Target, a Rieske (2Fe-2S) protein from Paenibacillus: MKRYLVAKSSDLPEGGRKLADVNGVQIGLFRLGEDYYAWRNMCPHMAAPACRGEVCGTRLPSMVYEYDYGMEGQVLRCPWHGWEFDLRTGRHLVDANVKLIGYKVETEQDQIYVWAP

Starting antibody Fv, with heavy chain (HC) and light chain (LC) each numbered sequentially: VH: QVQLVQSGAEVKKPGASVKVSCRASGYTGRYSVYSWVRQAPGQGLEWMGWIFPSTGYSDYSQKLQGRVTMTTDTSTNTVYMELRTLQSDDTAVYYCARESAPPPPSPKGESEEVWGQGTTVTVSS VL: DVVMTQSPLSLPVTLGQPASISCRSSQSLDDPDFPTILNWFQQGPGQSPRRLIYKVSNRDSGVPDRFSGSGSGTDFTLKISRVEAEDVGVYYCMQMWGGKFTFGGGTKVEIK

Predicted structure:
């Protein structure tokens, strides 16, 4: 495992993302509040570029004749088939056994690092 | 139920550009990808690139990088492929293909794939 | 780029007999964390292509069960258990690696 510099915090605004090539693997780095999350740019369904998808919310379970929308800014939606992942955990919202491949993120001052093989 | 109708045949001179359209008709779900594939006379299929209308993200084959641009017009359900600096070996039938799936929570991803009829582009001096 | 090599280039078959088409990649398509992306397409005479098989062995909707796909690593096979007249055409494998797709050169299936 090696640590790779992928971004400066000044270059990554709130709710923003940056794609980086880390040792031949493309990784999406996402900012949510004071935390950062790194996911492999590969949807587990068909290997689509998941990190090129929309960051959005999702429709929550609701009563008949109601519409509940939540998790705004916390959902990554694959651009190919619309699979939705919790951006903080990488888990598919419907089948939690399906997940994105994640990487440990470290910050030092204004520098953001990702741990990868 | 979805049908893809492509623009008509084109004859171009070397150095020119061509822009082929691909219009989806019928009900079009929100989540789809369009691919462009070409086939030179008597030859096999060649993948050119893909575009995701939901975000506008596109990517291209290494061979064509820099010469091809794919765009969308979501108001008309149309995608475009523009190939620049044409040469005689760009003579081919150009196909668009669309793949779509129902939105979540459809877990198994029953997808539908449809191809356009093809657009013949001839590049001759 | 990953190069896909198909064999044979031409495959004359007798109606009702099996057919087997091979596809070999220039590198392994196995990923320890993801299913292998290797698809098969059929193109009838004068027609647009259509996908038959996705992710090595999964048939698309409406594809007869006489078509089957298998393989791993660098070697993949499409089999037709009993060839019918409608199966005439050119068959292509296609892989995806790193977001880039490449087709094999094609195998022409003909009734002899």
């Amino acid at each position: 495992m090696k640590r790779y510099l992928v971004a400066k915090s000044s270059d990554l605004p709130e709710g923003g993302r940056k794609l980086a090539d880390v040792n031949g693997v493309q990784i999406g780095l996402f900012r949510l509040g004071e935390d950062y999350y790194a996911w492999r740019n590969m949807c587990p369904h068909m290997a689509a570029p998941a990190c090129r998808g929309e960051v959005c919310g999702t429709r929550l379970p609701s009563m008949v004749y109601e519409y509940d929308y939540g998790m705004e800014g916390q959902v990554l939606r694959c651009p190919w088939h619309g699979w939705e992942f919790d951006l903080r955990t990488g888990r598919h919202l419907v089948d939690a056994n399906v997940k994105l491949i994640g990487y440990k993120v470290e910050t030092e001052q204004d520098q953001i690092y990702v741990w990868a093989p | 139920q979805v049908q893809l109708v492509q623009s008509g045949a084109e004859v171009k001179k070397p150095g020119a550009s061509v822009k082929v359209s691909c219009r989806a008709s019928g009900y079009t779900g929100r989540y789809s990808v369009y691919s462009w594939v070409r086939q030179a006379p008597g030859q096999g299929l060649e993948w050119m690139g893909w575009i995701f209308p939901s975000t506008g993200y596109s990517d291209y084959s290494q061979k064509l990088q820099g010469r091809v641009t794919m765009t969308t017009d979501t108001s008309t359900n149309t995608v475009y492929m523009e190939l620049r600096t044409l040469q005689s070996d760009d003579t081919a039938v150009y196909y668009c293909a669309r793949e779509s799936a129902p939105p979540p929570p459809s877990p198994k991803g029953e997808s539908e794939e449809v191809w356009g009829q093809g657009t013949t582009v001839t590049v001759s001096s | 780029d990953v190069v896909m090599t198909q064999s044979p280039l031409s495959l004359p078959v007798t109606l009702g007999q099996p057919a087997s088409i091979s596809c070999r990649s220039s590198q392994s398509l196995d990923d320890p964390d993801f299913p292998t992306i290797l698809n098969w397409f059929q193109q009838g005479p004068g027609q647009s292509p259509r996908r038959l098989i996705y992710k090595v062995s999964n048939r698309d909707s409406g594809v007869p069960d006489r078509f089957s796909g298998s393989g791993s690593g660098t070697d993949f096979t499409l089999k037709i258990s009993r060839v019918e007249a409608e199966d005439v055409g050119v068959y292509y494998c296609m892989q995806m690696w790193g977001g880039k797709f490449t087709f094999g050169g094609g195998t022409k299936v003909e009734i002899k």

All structures and binding outcomes here come from computed predictions rather than measurements.

## Variant 1: LC G99F

Q: LC Gly99, in CDR-L3, makes no consistent contact with the target. What follows from putting phenylalanine there?

A: Predicted affinity increases, and this variant becomes the template for further substitutions. The ring rests against target Asn41, Ala48 and Pro49. In this setting, it probably helps by covering surface that glycine leaves bare.

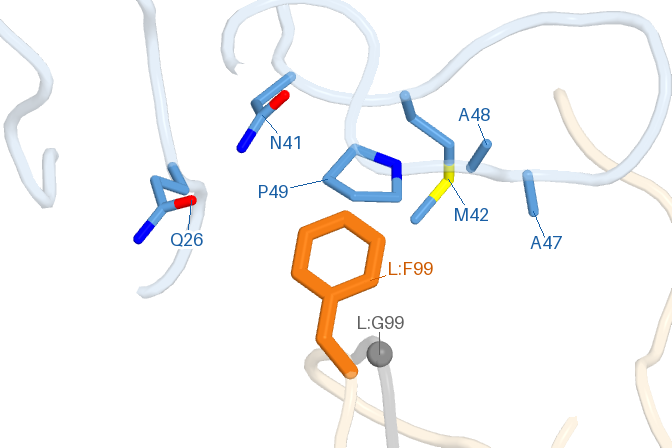
LC G99F, with the old residue in gray, the new side chain in orange and target residues, including Asn41, Ala48 and Pro49, in blue. Dashes in these pictures mark polar contacts in a single prediction; the text goes by what most predictions agree on, which may be fewer bonds.

## Variant 2: HC Y57F

Q: HC Tyr57, in CDR-H2, lies against target Pro49 and Arg52. Does removing its hydroxyl matter?

A: Predicted affinity is about the same, so the template keeps tyrosine. Phenylalanine stays against Arg52 but loses Pro49, and HC Pro104 parts from target His92. The hydroxyl appears dispensable while the ring remains.

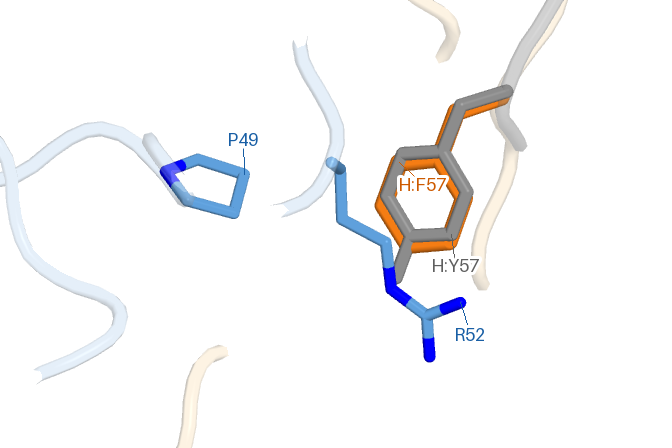
HC Y57F beside target Pro49 and Arg52.

## Variant 3: LC F99L

Q: LC Phe99 touches target Asn41, Ala48 and Pro49. How does leucine, also hydrophobic, compare?

A: Predicted affinity decreases, and phenylalanine stays. Leucine reaches only Pro49, suggesting that a smaller, branched side chain cannot span this patch as the flat ring does.

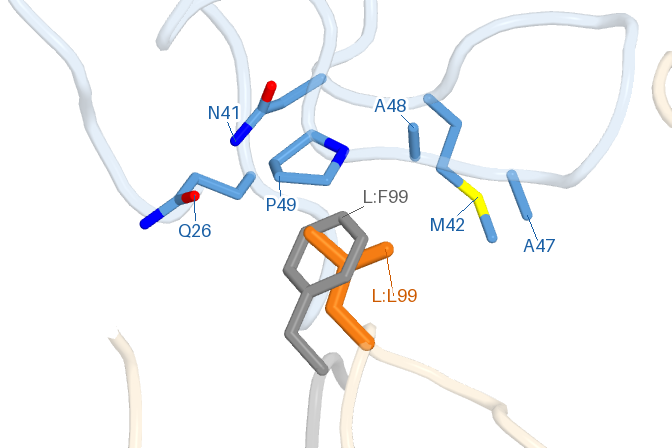
LC F99L near target Asn41, Ala48 and Pro49.

## Variant 4: HC S54I

Q: HC Ser54, in CDR-H2, hydrogen-bonds to the backbone of target Pro79. What happens with isoleucine?

A: There is little change in predicted affinity, and serine is retained. Isoleucine replaces the hydrogen bond with nonpolar contact to Pro79. Elsewhere, HC Tyr31 gains a hydrogen bond to target Glu54 and HC Pro107 meets target Trp83, while HC Pro104 leaves target His92. These gains and losses may roughly cancel.

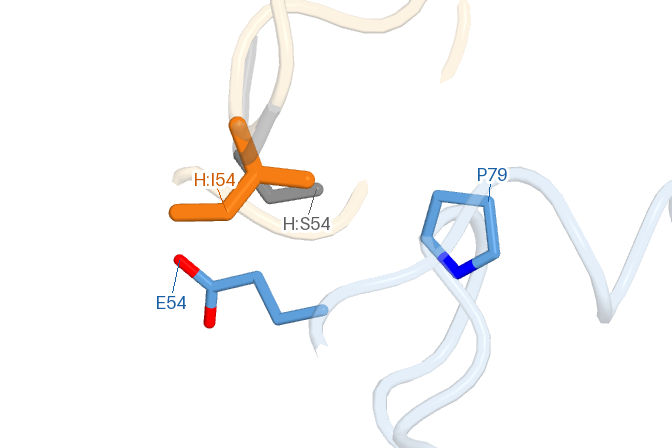
HC S54I with target Glu54 and Pro79.

## Variant 5: LC F99I

Q: What if isoleucine replaces LC Phe99 against target Asn41, Ala48 and Pro49?

A: The substitution decreases predicted affinity and is dropped. Like leucine, isoleucine holds Pro49 but misses Asn41 and Ala48. For a large side chain here, shape seems to count as well as hydrophobicity.

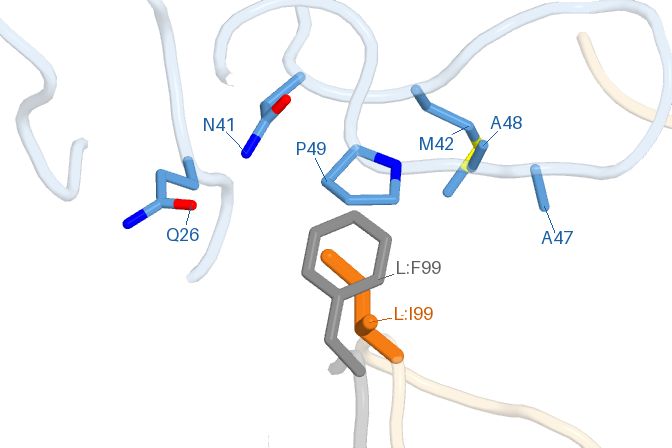
LC F99I near target Asn41, Ala48 and Pro49.

## Variant 6: HC F52Y

Q: HC Phe52, in CDR-H2, sits among target Pro49, Pro79 and Trp80. What does adding a hydroxyl do?

A: Predicted affinity decreases, leaving the template unchanged. Tyrosine keeps Pro79 and Trp80 and hydrogen-bonds to the backbone of target Arg52, and HC Tyr57 also forms a hydrogen bond with that arginine. However, the Pro49 contact disappears, as does the contact between HC Glu99 and Trp80. Accommodating a polar group probably disturbs this nonpolar cluster more than the new bonds repay.

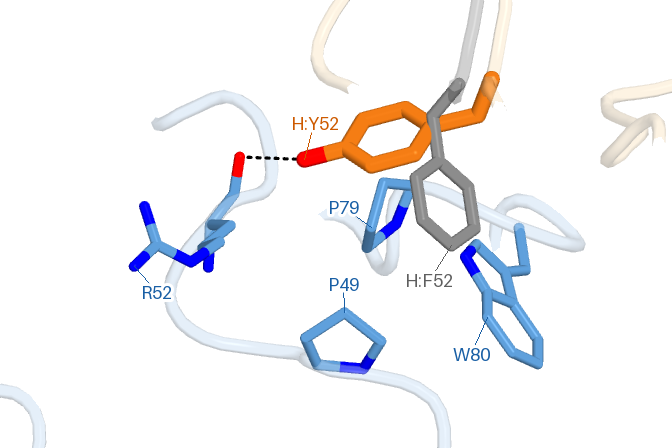
HC F52Y among target Pro49, Arg52, Pro79 and Trp80.

## Variant 7: HC F52M

Q: How does flexible methionine fare in place of HC Phe52, next to target Pro49, Pro79 and Trp80?

A: Predicted affinity holds roughly steady, and the template keeps phenylalanine. Methionine preserves the same partners, so nonpolar bulk appears to matter more than aromaticity. Nearby, LC Phe101 gains contact with Trp80 and HC Glu99 loses it. HC Ser54 also gives up its hydrogen bond to Pro79, and LC Phe34 its contact with target Ala47.

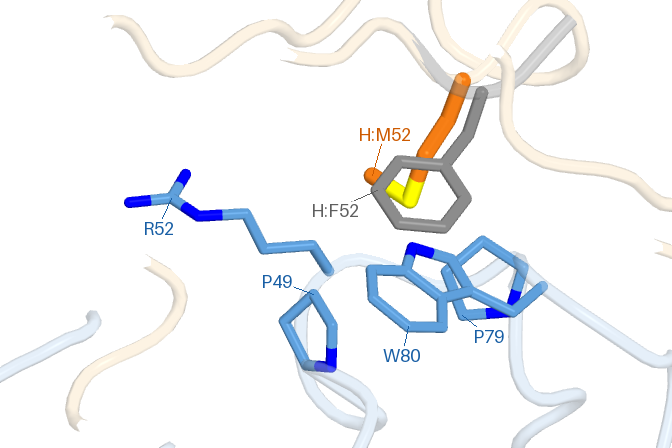
HC F52M among target Pro49, Arg52, Pro79 and Trp80.

## Variant 8: LC I37E

Q: LC Ile37, in CDR-L1, leans on target Ala47. What is the effect of a charged glutamate?

A: Predicted affinity hardly moves, so isoleucine remains. Glutamate only grazes target Met46 and Ala47, while LC Phe34 loses Ala47 and HC Pro104 loses target His92. New polar contacts may compensate: LC Asp33 forms a salt bridge with target Arg40, and the HC Glu99 backbone hydrogen-bonds to target Trp80.

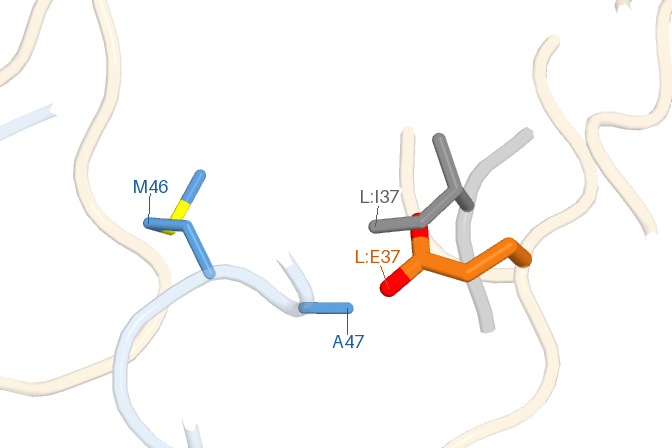
LC I37E beside target Met46 and Ala47.

## Variant 9: HC T55V

Q: HC Thr55, in CDR-H2, rests on target Gly53. What comes of swapping its hydroxyl for a methyl group?

A: Valine increases predicted affinity and joins LC Phe99 in the template. It touches the same Gly53, so the contacts alone do not explain the gain. One possibility is that a methyl is easier to bury there than a hydroxyl with no target hydrogen-bond partner.

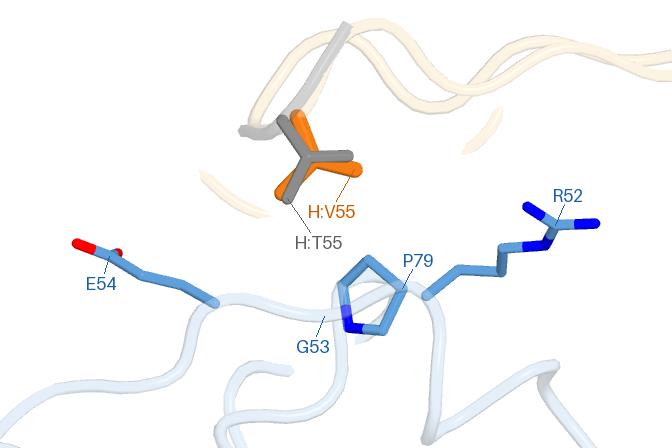
HC T55V near target Arg52, Gly53, Glu54 and Pro79.

## Variant 10: LC F34G

Q: LC Phe34, in CDR-L1, contacts target Met42, Cys43, Pro44 and Ala47. What happens when glycine removes the side chain?

A: Predicted affinity increases, and LC Gly34 is carried forward. Glycine merely brushes Met42, so new contacts cannot account for the result. The ring may have crowded this target loop, or glycine may let CDR-L1 settle more comfortably.

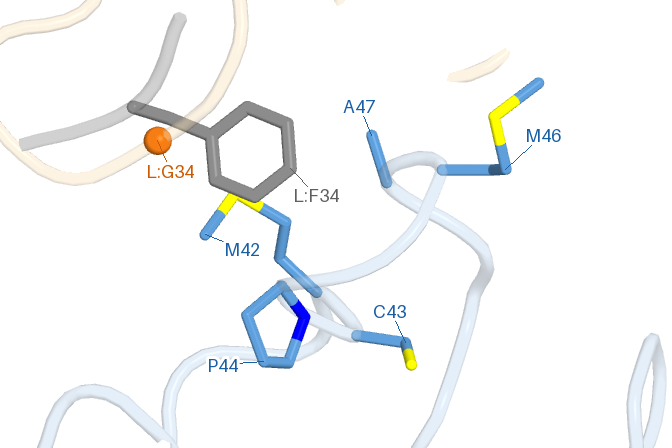
LC F34G beside target Met42, Cys43, Pro44 and Ala47.

## Variant 11: HC E99W

Q: HC Glu99, in CDR-H3, lies against target Trp80. How does tryptophan perform in its place?

A: The result is a decrease in predicted affinity, and glutamate stays. The new residue touches Trp80 and hydrogen-bonds to it through its own backbone. LC Phe99 gains target Ala47 and Trp80, and HC Tyr57 hydrogen-bonds to target Arg52. Yet HC Trp50 loses Trp80, HC Tyr31 loses target Pro79, and LC Ile37 loses Ala47. The bulky indole probably displaces neighbors that already fit well.

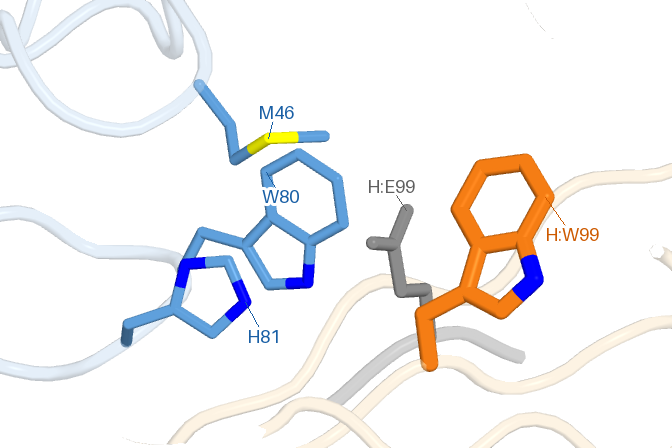
HC E99W with target Met46, Trp80 and His81.

## Variant 12: LC F99G

Q: LC Phe99 still touches target Asn41, Ala48 and Pro49. What does returning to glycine do in the current template?

A: Predicted affinity is essentially unchanged, and phenylalanine is kept. Glycine again has no lasting target contact, so the contacts do not explain why the ring now matters less. HC T55V and LC F34G have both entered since variant 1, and its benefit may depend on those surroundings.

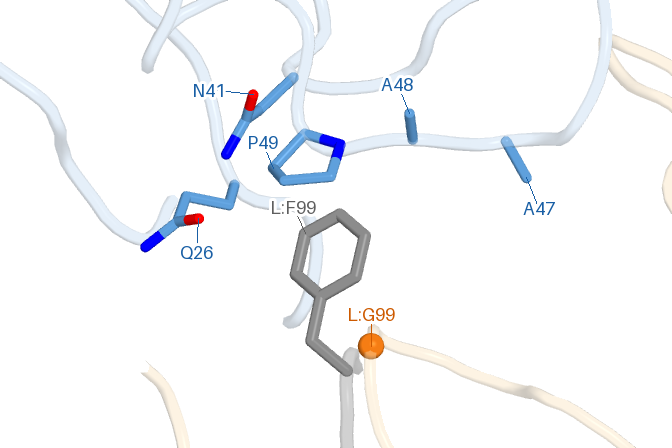
LC F99G near target Asn41, Ala48 and Pro49.

## Variant 13: HC Y57I

Q: In this template, HC Tyr57 touches only target Arg52. What changes with isoleucine?

A: Predicted affinity decreases, so tyrosine remains. Isoleucine still meets Arg52, and LC Phe99 gains target Ala47 and Trp80. However, HC Trp50 loses Trp80, and both LC Ile37 and LC Met96 lose Ala47. A flat ring, as in tyrosine or phenylalanine, probably lies better along the arginine and helps keep the interface seated.

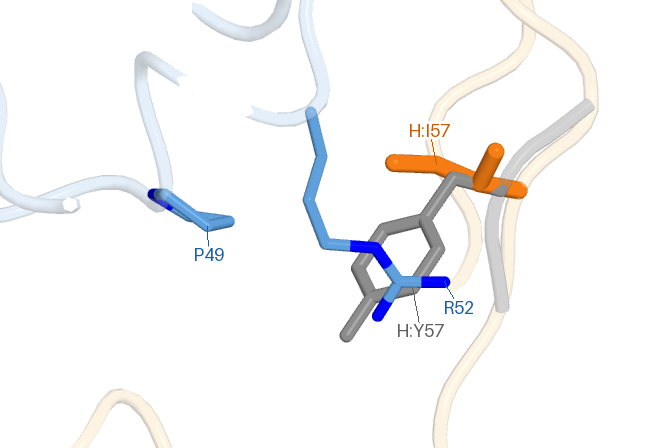
HC Y57I beside target Pro49 and Arg52.

## Variant 14: HC Y57E

Q: HC Tyr57 rests against the positively charged target Arg52. How does negatively charged glutamate compare?

A: This substitution decreases predicted affinity and is not adopted. Glutamate touches Arg52 and forms a salt bridge with it, and the HC Ser58 backbone adds a hydrogen bond to the same residue, while HC Tyr31 loses target Pro79. Charged groups must shed water to pair, so the bridge may not make up for the missing ring.

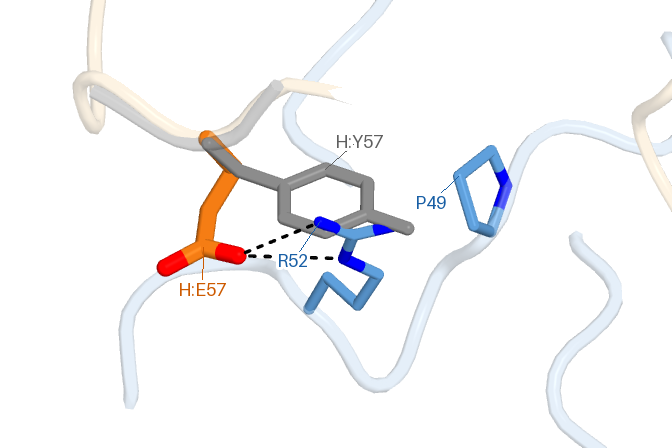
HC Y57E beside target Pro49 and Arg52.

## The resulting design

The best design overall is variant 10, carrying HC T55V + LC F34G + LC G99F. Its predicted affinity is far higher than that of the starting Fv, and its modelled interface is moderately confident.

Final sequences: VH: QVQLVQSGAEVKKPGASVKVSCRASGYTGRYSVYSWVRQAPGQGLEWMGWIFPSVGYSDYSQKLQGRVTMTTDTSTNTVYMELRTLQSDDTAVYYCARESAPPPPSPKGESEEVWGQGTTVTVSS VL: DVVMTQSPLSLPVTLGQPASISCRSSQSLDDPDGPTILNWFQQGPGQSPRRLIYKVSNRDSGVPDRFSGSGSGTDFTLKISRVEAEDVGVYYCMQMWGFKFTFGGGTKVEIK

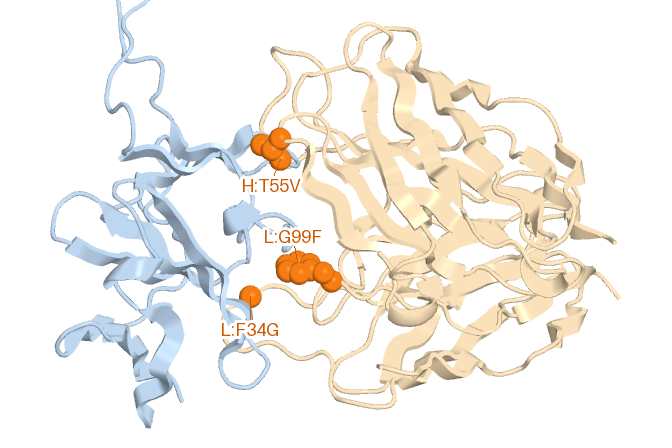
The whole final complex, with the target in pale blue, the binder in pale orange and the side chains that differ from the start as orange spheres.

## What this target wants

The predictions favor nonpolar coverage of target Pro49, Pro79 and Trp80, supplied by HC Val33, Trp50 and Phe52. Methionine also serves at HC 52. They favor an aromatic ring at HC 57 against target Arg52, and valine over threonine at HC 55 against target Gly53 and Glu54. Glycine is preferred to phenylalanine at LC 34. Phenylalanine suits LC 99, although glycine does about as well in the final setting.

Other modelled contacts go untested by substitution. HC Tyr31 hydrogen-bonds to target Arg77, HC Ser32 forms a backbone hydrogen bond with target Trp80, and LC Asp31 forms a salt bridge with target Arg40. LC Lys55 hydrogen-bonds to the backbone of target His45 and joins LC Tyr54 against target Met46.

The predictions argue against tyrosine at HC 52, tryptophan at HC 99, isoleucine or glutamate at HC 57, and leucine or isoleucine at LC 99. Overall, they favor preserving the fit around target Trp80 and Arg52 over adding a hydrogen bond or salt bridge that disturbs it.